# Antibody Fv variants against a Pseudomonadota plasmid stabilization protein

Target, plasmid stabilization protein from Pseudomonadota (possibly one domain of it): MRFRQLRGAIRDLDEALVHYARIHATLVRSLADEVGVARQRIGEQPDAWHPLGAGLRRYVLRRFPYTIIYRADPEEIVIVAYAHQRRRPGFWRNRLRTDE

Starting design, an antibody Fv, numbered sequentially along each chain: VH: EVQLQQSGPELVQPGASVKISCKTSGYTFTKHAMHWVKQSHGKSLEWIGGIFPAFDITSYKQSFKDKATLTVDKSSSTAYMELNSLTSEDSAVYYCATEDRGYWGQGTLVTVSA VL: DILLTQSPAILSVSPGERVSFSCRASQSVNYYLHWFQQRINGSPRLLIEYATDLASGIPSRFSGSGSGTDFTLTINSVESEDIADYYCQQDLMLPWTFGSGTKLEIK

Computed backbone of the complex, before any changes:
Amino acid sequence: MRFRQLRGAIRDLDEALVHYARIHATLVRSLADEVGVARQRIGEQPDAWHPLGAGLRRYVLRRFPYTIIYRADPEEIVIVAYAHQRRRPGFWRNRLRTDE
Amino acid sequence: EVQLQQSGPELVQPGASVKISCKTSGYTFTKHAMHWVKQSHGKSLEWIGGIFPAFDITSYKQSFKDKATLTVDKSSSTAYMELNSLTSEDSAVYYCATEDRGYWGQGTLVTVSA
Amino acid sequence: DILLTQSPAILSVSPGERVSFSCRASQSVNYYLHWFQQRINGSPRLLIEYATDLASGIPSRFSGSGSGTDFTLTINSVESEDIADYYCQQDLMLPWTFGSGTKLEIK
Repeated sequence: MRFRQLRGAIRDLDEALVHYARIHATLVRSLADEVGVARQRIGEQPDAWHPLGAGLRRYVLRRFPYTIIYRADPEEIVIVAYAHQRRRPGFWRNRLRTDE
Repeated sequence: EVQLQQSGPELVQPGASVKISCKTSGYTFTKHAMHWVKQSHGKSLEWIGGIFPAFDITSYKQSFKDKATLTVDKSSSTAYMELNSLTSEDSAVYYCATEDRGYWGQGTLVTVSA
Repeated sequence: DILLTQSPAILSVSPGERVSFSCRASQSVNYYLHWFQQRINGSPRLLIEYATDLASGIPSRFSGSGSGTDFTLTINSVESEDIADYYCQQDLMLPWTFGSGTKLEIK
């Protein structure tokens, strides 16, 4: 199963890592590790996580206030966003039109 | 509806220890850092340290490294700060505050009597 | 540690006047500068985050400006409820640091 990240998703993760570096450097590694595990679990079982409709699903991180928004296509998994829980629902929808 | 409720005022003798609690509600306690701040009478605010509950990761301002100990109880969504070997210089109001600075406890007055 | 210098120590103004509070950082904090209000016997209350962003529930008469090392909090028409101490705070780097504060008095 191939992974692809939209440009907005890359930015979301970069901003999250910068944020936690300002709190404690160890949290940067912890976030990166949890995201890595989350992506592995999504890749192993793309249909196991909460559906959002239109082929979209979400994976809620256990220890950080972020949700991975992804689309499970037949041959690839597209990471649409790393959404902080305080962001407006659906803020990432424009990414589906523009970052194809 | 985020609330941080701190324990009540403390009157203690020099050399003693005190443990201040900060009980939280209205947000996911384990996913956000909690910070502790000291305010001596007539003085500005001074950051003591912070703790990230999910990992028990702590950081301290160097001057508080041997003075303060930060802990959490995840099951009760409560943060704690213990101050040891108290002196008159430790008399202050102590606050807990959320990671985003948007919510603060009501403060805990610690008075170290002579 | 990043030193924040607030001036003046006391501002005394009449109701309805425009007032500005100054905060200067010893090195650049980019936009990681926040402003707090603290009324007598009260806890700090976040007014402005990230130099310019009004915090939730804060009246629009409050605004913030600046970046880098020079920052300003402004109240465009002071009300009697604004009697308080005002602090700037940076969180670009640990430890967090706070300015010494500016006391606002109403004539």

The structures and binding effects described on this page are all computed predictions; none has been measured.

1. Step 1 makes the heavy-chain mutation S59W. Assuming the binder acquires S59W, the complex with the target is predicted to be less stable. In the parent, here the starting design, Ser59 sits in CDR-H2 and only grazes the target's Ile23 and His24. The model does not settle on a reliable placement for Trp59, so its new contacts cannot be read. A likely reason is size: a small polar side chain gives way to a very large aromatic one. The parent stays as it is.

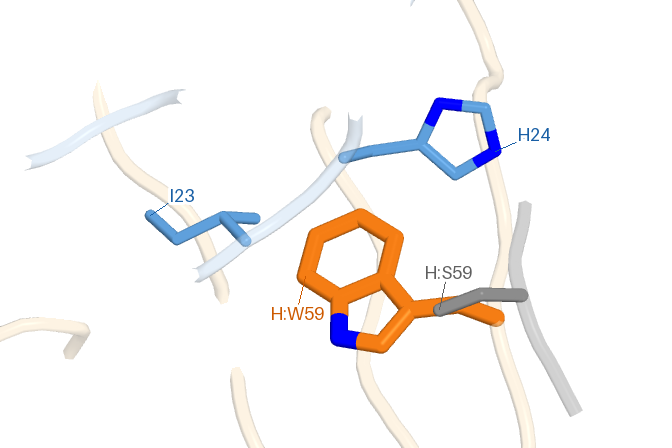
Heavy-chain S59W, with the old side chain in gray, the new one in orange and the target's Ile23 and His24 in blue. In every panel, a dashed line is a polar contact in that particular model; some don't hold up in repeat predictions, and the text doesn't count them.

2. Step 2 makes the heavy-chain mutation I57K. Following I57K, the target is predicted to be bound worse than by the parent. Ile57, also in CDR-H2, rests against the target's His24, Thr26 and Leu27. Lys57 has no dependable modelled position. The loss may come from putting a charged side chain where a greasy one had been lying against Leu27. The mutation is dropped.

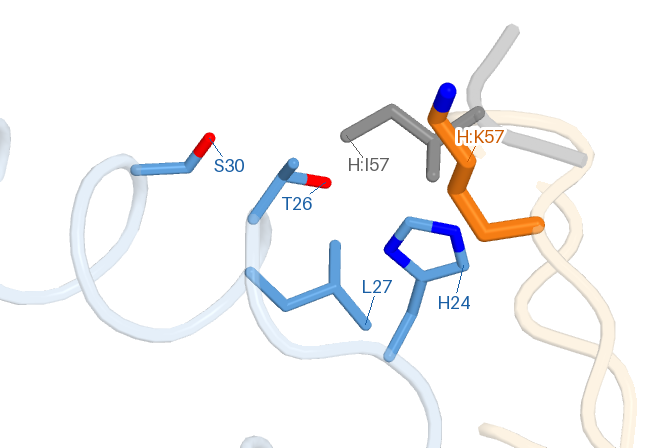
Heavy-chain I57K, drawn with the target's His24, Thr26, Leu27 and Ser30.

3. Step 3 makes the heavy-chain mutation T28S. In the model, T28S appears to improve binding to the target. Thr28, in CDR-H1, has no lasting contact with the target, and Ser28 makes only a glancing one with the target's Gln85. The clearer change is nearby, where heavy-chain His32 gains a hydrogen bond to Gln85. Serine is slightly smaller than threonine, which may give this loop room to adjust, though the contacts do not prove it. T28S is carried forward into a new parent.

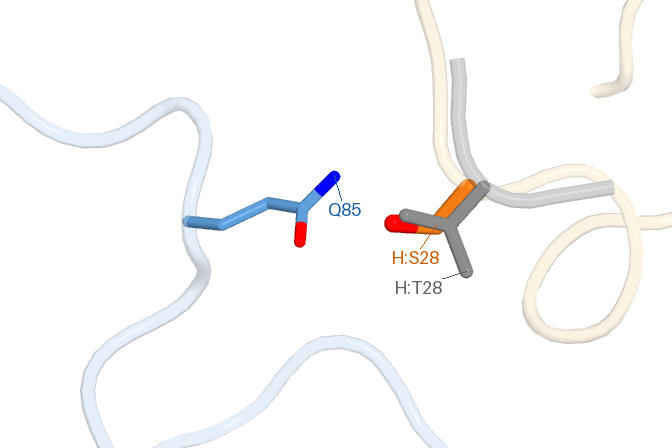
Heavy-chain T28S, drawn with the target's Gln85.

4. Step 4 makes the heavy-chain mutation K31V. In silico, the K31V variant's affinity declines sharply relative to the parent. Lys31, in CDR-H1, hydrogen-bonds to the backbone of the target's Leu61 and lies along Arg63, Phe64 and Pro65. No trustworthy position emerges for Val31. Valine is shorter and has no polar group in its side chain, so it cannot replace that hydrogen bond, which probably accounts for some of the loss. The parent keeps Lys31.

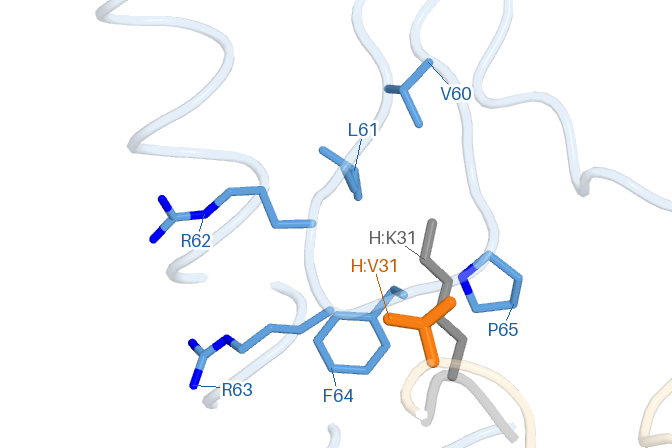
Heavy-chain K31V, drawn with the target's Val60, Leu61, Arg62, Arg63, Phe64 and Pro65.

5. Step 5 makes the light-chain mutation D91G. Predicted binding to the target is what is examined for the D91G variant, and the result is a large loss relative to the parent. Asp91, in CDR-L3, forms a salt bridge with the target's Arg22, and its own backbone also hydrogen-bonds to that residue. The variant's interface is not modelled with confidence. Glycine has no side chain to carry a negative charge, so losing the salt bridge is the probable cause. Asp91 remains in the parent.

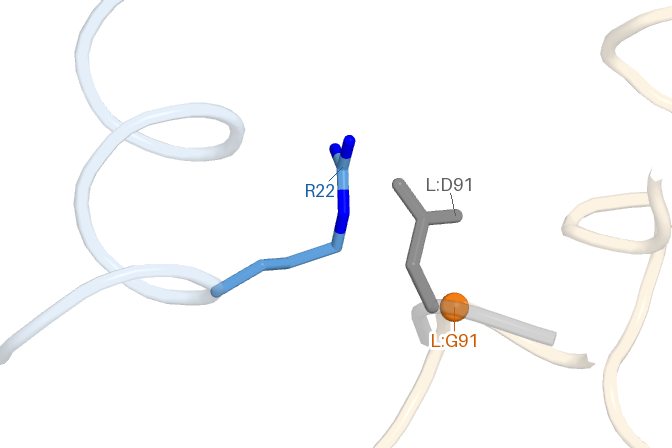
Light-chain D91G, laid onto the earlier design's pose, with the target's Arg22.

6. Step 6 makes the light-chain mutation Y32K. Y32K is likely a setback, and a large one by prediction. Tyr32, in CDR-L1, lies against the target's Arg22. The model gives no firm location for Lys32. Tyrosine offers an uncharged aromatic face to the arginine, whereas lysine brings a second positive charge close to it, so repulsion is a reasonable explanation. The parent is unchanged.

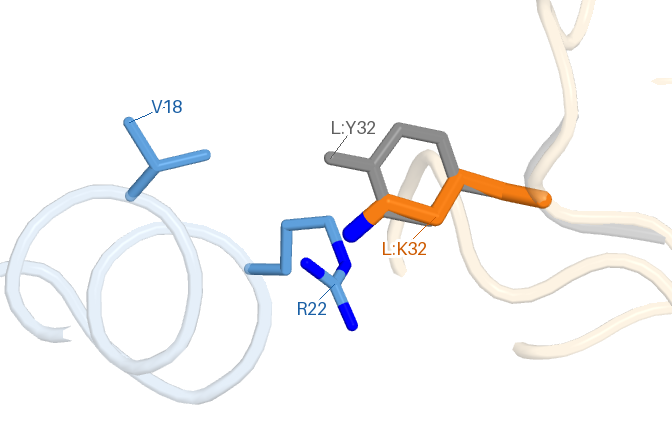
Light-chain Y32K, laid onto the earlier design's pose, with the target's Val18 and Arg22.

7. Step 7 makes the heavy-chain mutation A54S. Assuming the binder acquires A54S, the complex with the target is predicted to be less stable. Ala54, in CDR-H2, touches the target's Arg63, and Ser54 touches the same residue. The listed contacts therefore do not explain the decline. The parent keeps Ala54.

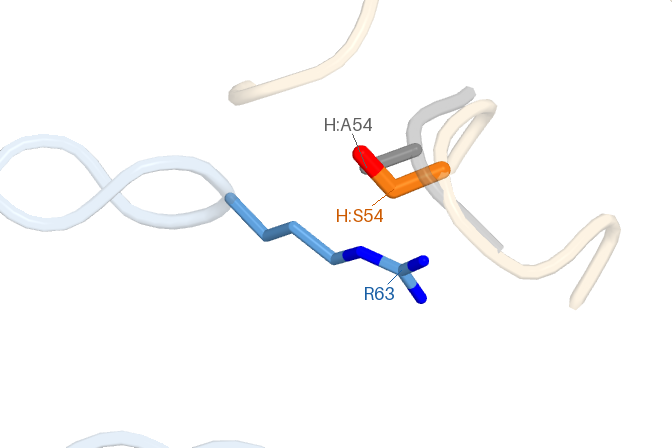
Heavy-chain A54S, drawn with the target's Arg63.

8. Step 8 makes the heavy-chain mutation E99S. Following E99S, the target is predicted to be bound much worse than by the parent. Glu99, in CDR-H3, hydrogen-bonds to the target's His19 and also lies against His19 and Ile23. Ser99 cannot be placed reliably. Serine is shorter and lacks the negative charge, so it probably cannot make up for the glutamate's contact with His19. The mutation is not kept.

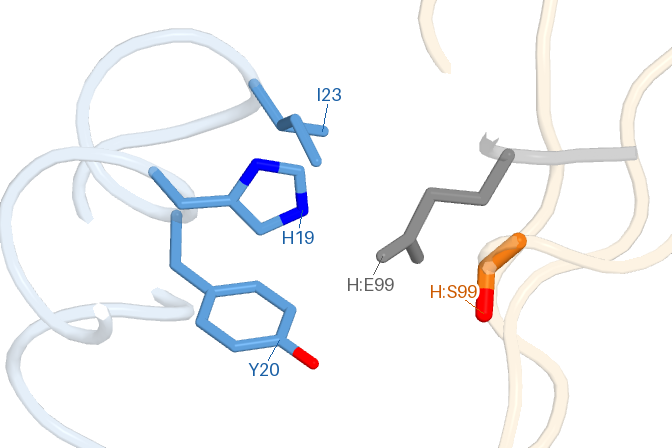
Heavy-chain E99S, drawn with the target's His19, Tyr20 and Ile23.

9. Step 9 makes the heavy-chain mutation F55L. In the model, F55L appears to improve binding to the target. Phe55, in CDR-H2, reaches the target's Leu27, Ser30, Arg63 and Phe64, while Leu55 keeps only Arg63 and Phe64. Heavy-chain Phe52 also gives up its contact with the target's Tyr20. The predicted gain thus comes with fewer contacts, and the contacts alone do not explain it. Leucine is smaller yet still hydrophobic, so it may simply fit this spot with less crowding. F55L joins T28S in the new parent.

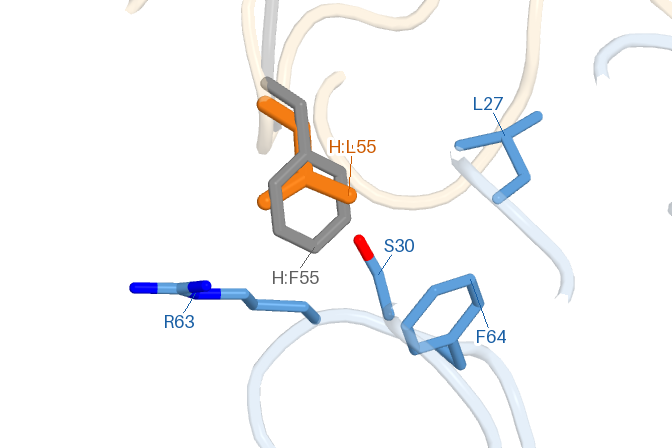
Heavy-chain F55L, drawn with the target's Leu27, Ser30, Arg63 and Phe64.

10. Step 10 makes the heavy-chain mutation D100H. In silico, the D100H variant's affinity declines sharply relative to the parent. Asp100, in CDR-H3, forms a salt bridge with the target's Arg86 in the starting design, but in the current parent it makes only light contact there. The placement of His100 is uncertain. Histidine offers no negative charge to a positively charged arginine, which may explain the loss even though the contact being replaced is slight. Asp100 stays.

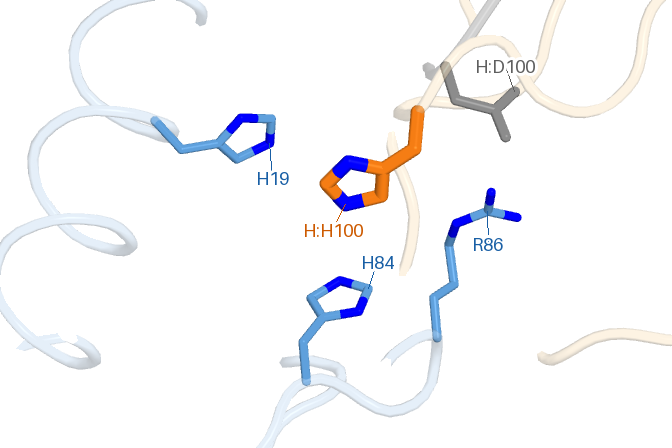
Heavy-chain D100H, drawn with the target's His19, His84 and Arg86.

11. Step 11 makes the heavy-chain mutation S59W again, now on a parent that carries T28S/F55L. Predicted binding to the target is what is examined for the S59W variant, and the result is a loss relative to the parent. This time Trp59 does have a modelled position, with fuller contact to the target's Ile23 and His24 than Ser59 makes. In exchange, heavy-chain Ile57 loses Leu27 and light-chain Leu94 loses Ile23. The bulky ring seems to gain its own contacts at its neighbors' expense. The parent keeps Ser59.

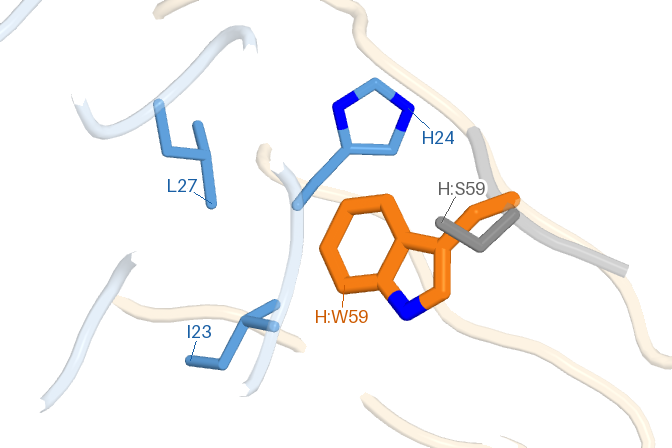
Heavy-chain S59W on the newer parent, drawn with the target's Ile23, His24 and Leu27.

12. Step 12 makes the heavy-chain mutation S59I. S59I is likely a setback, with a large predicted loss. Ser59 still has only a slight contact with the target's Ile23 and His24, and Ile59 has no well-defined position. Isoleucine is much smaller than tryptophan, so bulk may not be the whole problem; both replacements also remove a small polar side chain. The mutation is set aside.

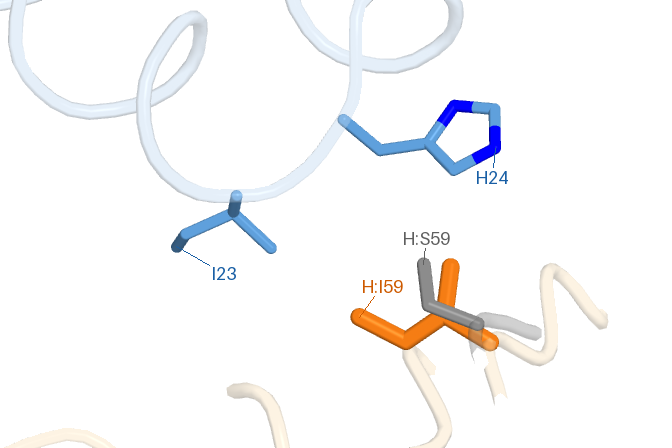
Heavy-chain S59I, drawn with the target's Ile23 and His24.

13. Step 13 makes the light-chain mutation L94Q. Assuming the binder acquires L94Q, the complex with the target is predicted to be more stable. Leu94, in CDR-L3, makes a hydrophobic contact with the target's Ile23. Gln94 instead hydrogen-bonds to the backbone of Arg22 and Ile23. Around it, heavy-chain Ser59 gains a hydrogen bond to the backbone of Ile23, and light-chain Trp96 comes to rest against Ile23. A polar side chain that can reach the target's backbone probably suits this spot better than a purely greasy one. L94Q is carried forward.

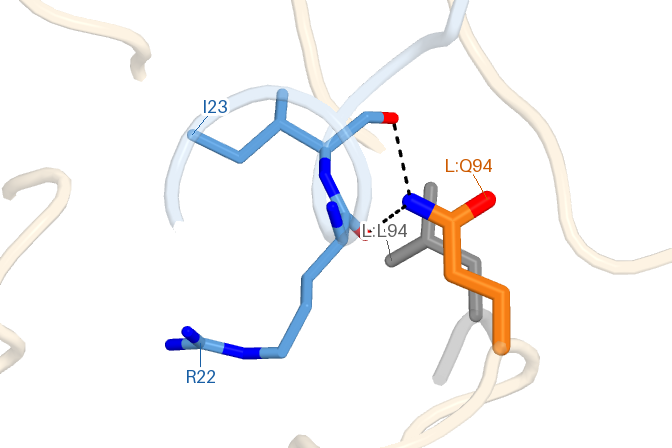
Light-chain L94Q, drawn with the target's Arg22 and Ile23.

14. Step 14 makes the heavy-chain mutation F52V. Following F52V, the target is predicted to be bound much worse than by the parent. Phe52, in CDR-H2, sits against the target's Leu27 and Phe64. Val52 has no clear modelled position. Valine is hydrophobic too, but it is smaller and not aromatic, so it probably covers less of this greasy patch. Phe52 stays.

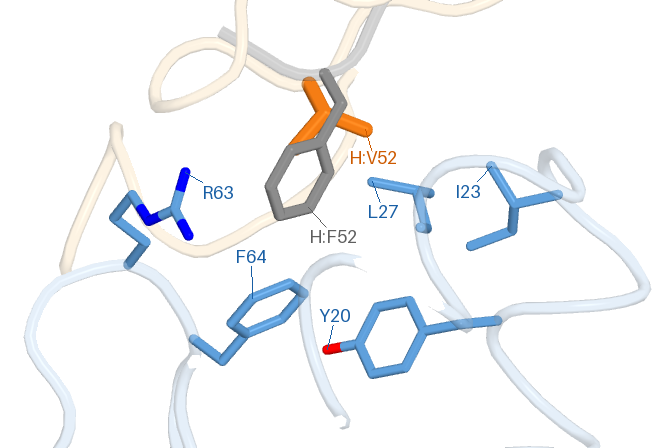
Heavy-chain F52V, drawn with the target's Tyr20, Ile23, Leu27, Arg63 and Phe64.

15. Step 15 makes the heavy-chain mutation A54E. In the model, A54E appears to impair binding to the target. Ala54 and Glu54 both touch the target's Arg63. A negative charge beside an arginine might be expected to help, yet no salt bridge appears, and the contacts do not show why binding should weaken. The parent keeps Ala54.

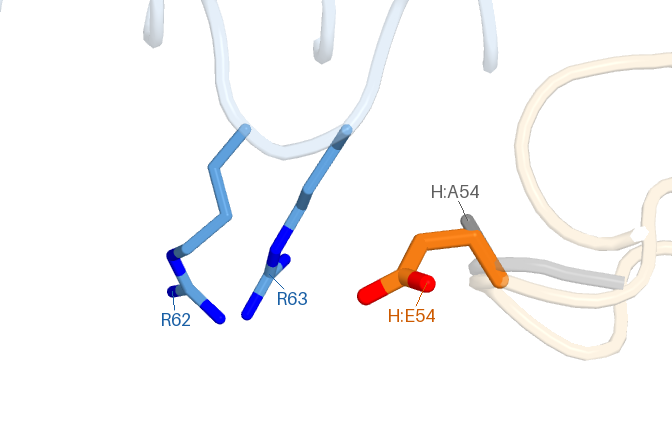
Heavy-chain A54E, drawn with the target's Arg62 and Arg63.

The overall best design carries heavy-chain T28S/F55L and light-chain L94Q. Its predicted binding is much better than that of the starting design, and its modelled interface is held with moderate confidence.

Final design: VH: EVQLQQSGPELVQPGASVKISCKTSGYSFTKHAMHWVKQSHGKSLEWIGGIFPALDITSYKQSFKDKATLTVDKSSSTAYMELNSLTSEDSAVYYCATEDRGYWGQGTLVTVSA VL: DILLTQSPAILSVSPGERVSFSCRASQSVNYYLHWFQQRINGSPRLLIEYATDLASGIPSRFSGSGSGTDFTLTINSVESEDIADYYCQQDLMQPWTFGSGTKLEIK

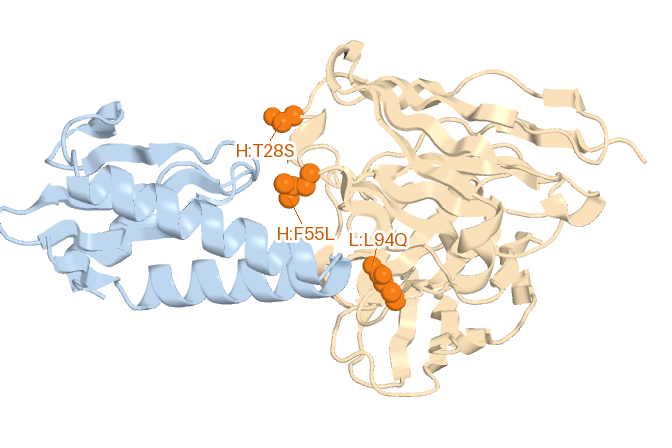
The whole final complex, with the target in pale blue, the binder in pale orange and the side chains that differ from the start as orange spheres.

**What this target wants from a binder**

The predictions favor a binder that matches the target's positive charges and covers its greasy patch without crowding it. On the light-chain, Asp91 answers the target's Arg22 with a negative charge, Tyr32 gives the same arginine an uncharged aromatic partner, and Gln94 reaches the backbone of Arg22 and Ile23. On the heavy-chain, Glu99 pairs with His19, and an acidic residue is also favored at 100, near Arg86, although its contact there is not constant. Lys31 is favored for its length and its hydrogen bond to the backbone of Leu61.

In CDR-H2, position 52 favors a large aromatic side chain against Leu27 and Phe64, 57 a hydrophobic one, and 55 leucine over phenylalanine. Position 54 favors alanine over serine or glutamate, for reasons the contacts leave open. Position 59 favors a small polar serine over tryptophan or isoleucine. The benefit of serine at 28 is predicted but only loosely explained, since the hydrogen bond from His32 to Gln85 that appears with it is absent from the final interface.

What to avoid, on these predictions, is added positive charge near Arg22, loss of the acidic residues in either CDR3, and bulk at heavy-chain 59. Most positions have been tried with only one replacement, so these preferences are starting points, not rules.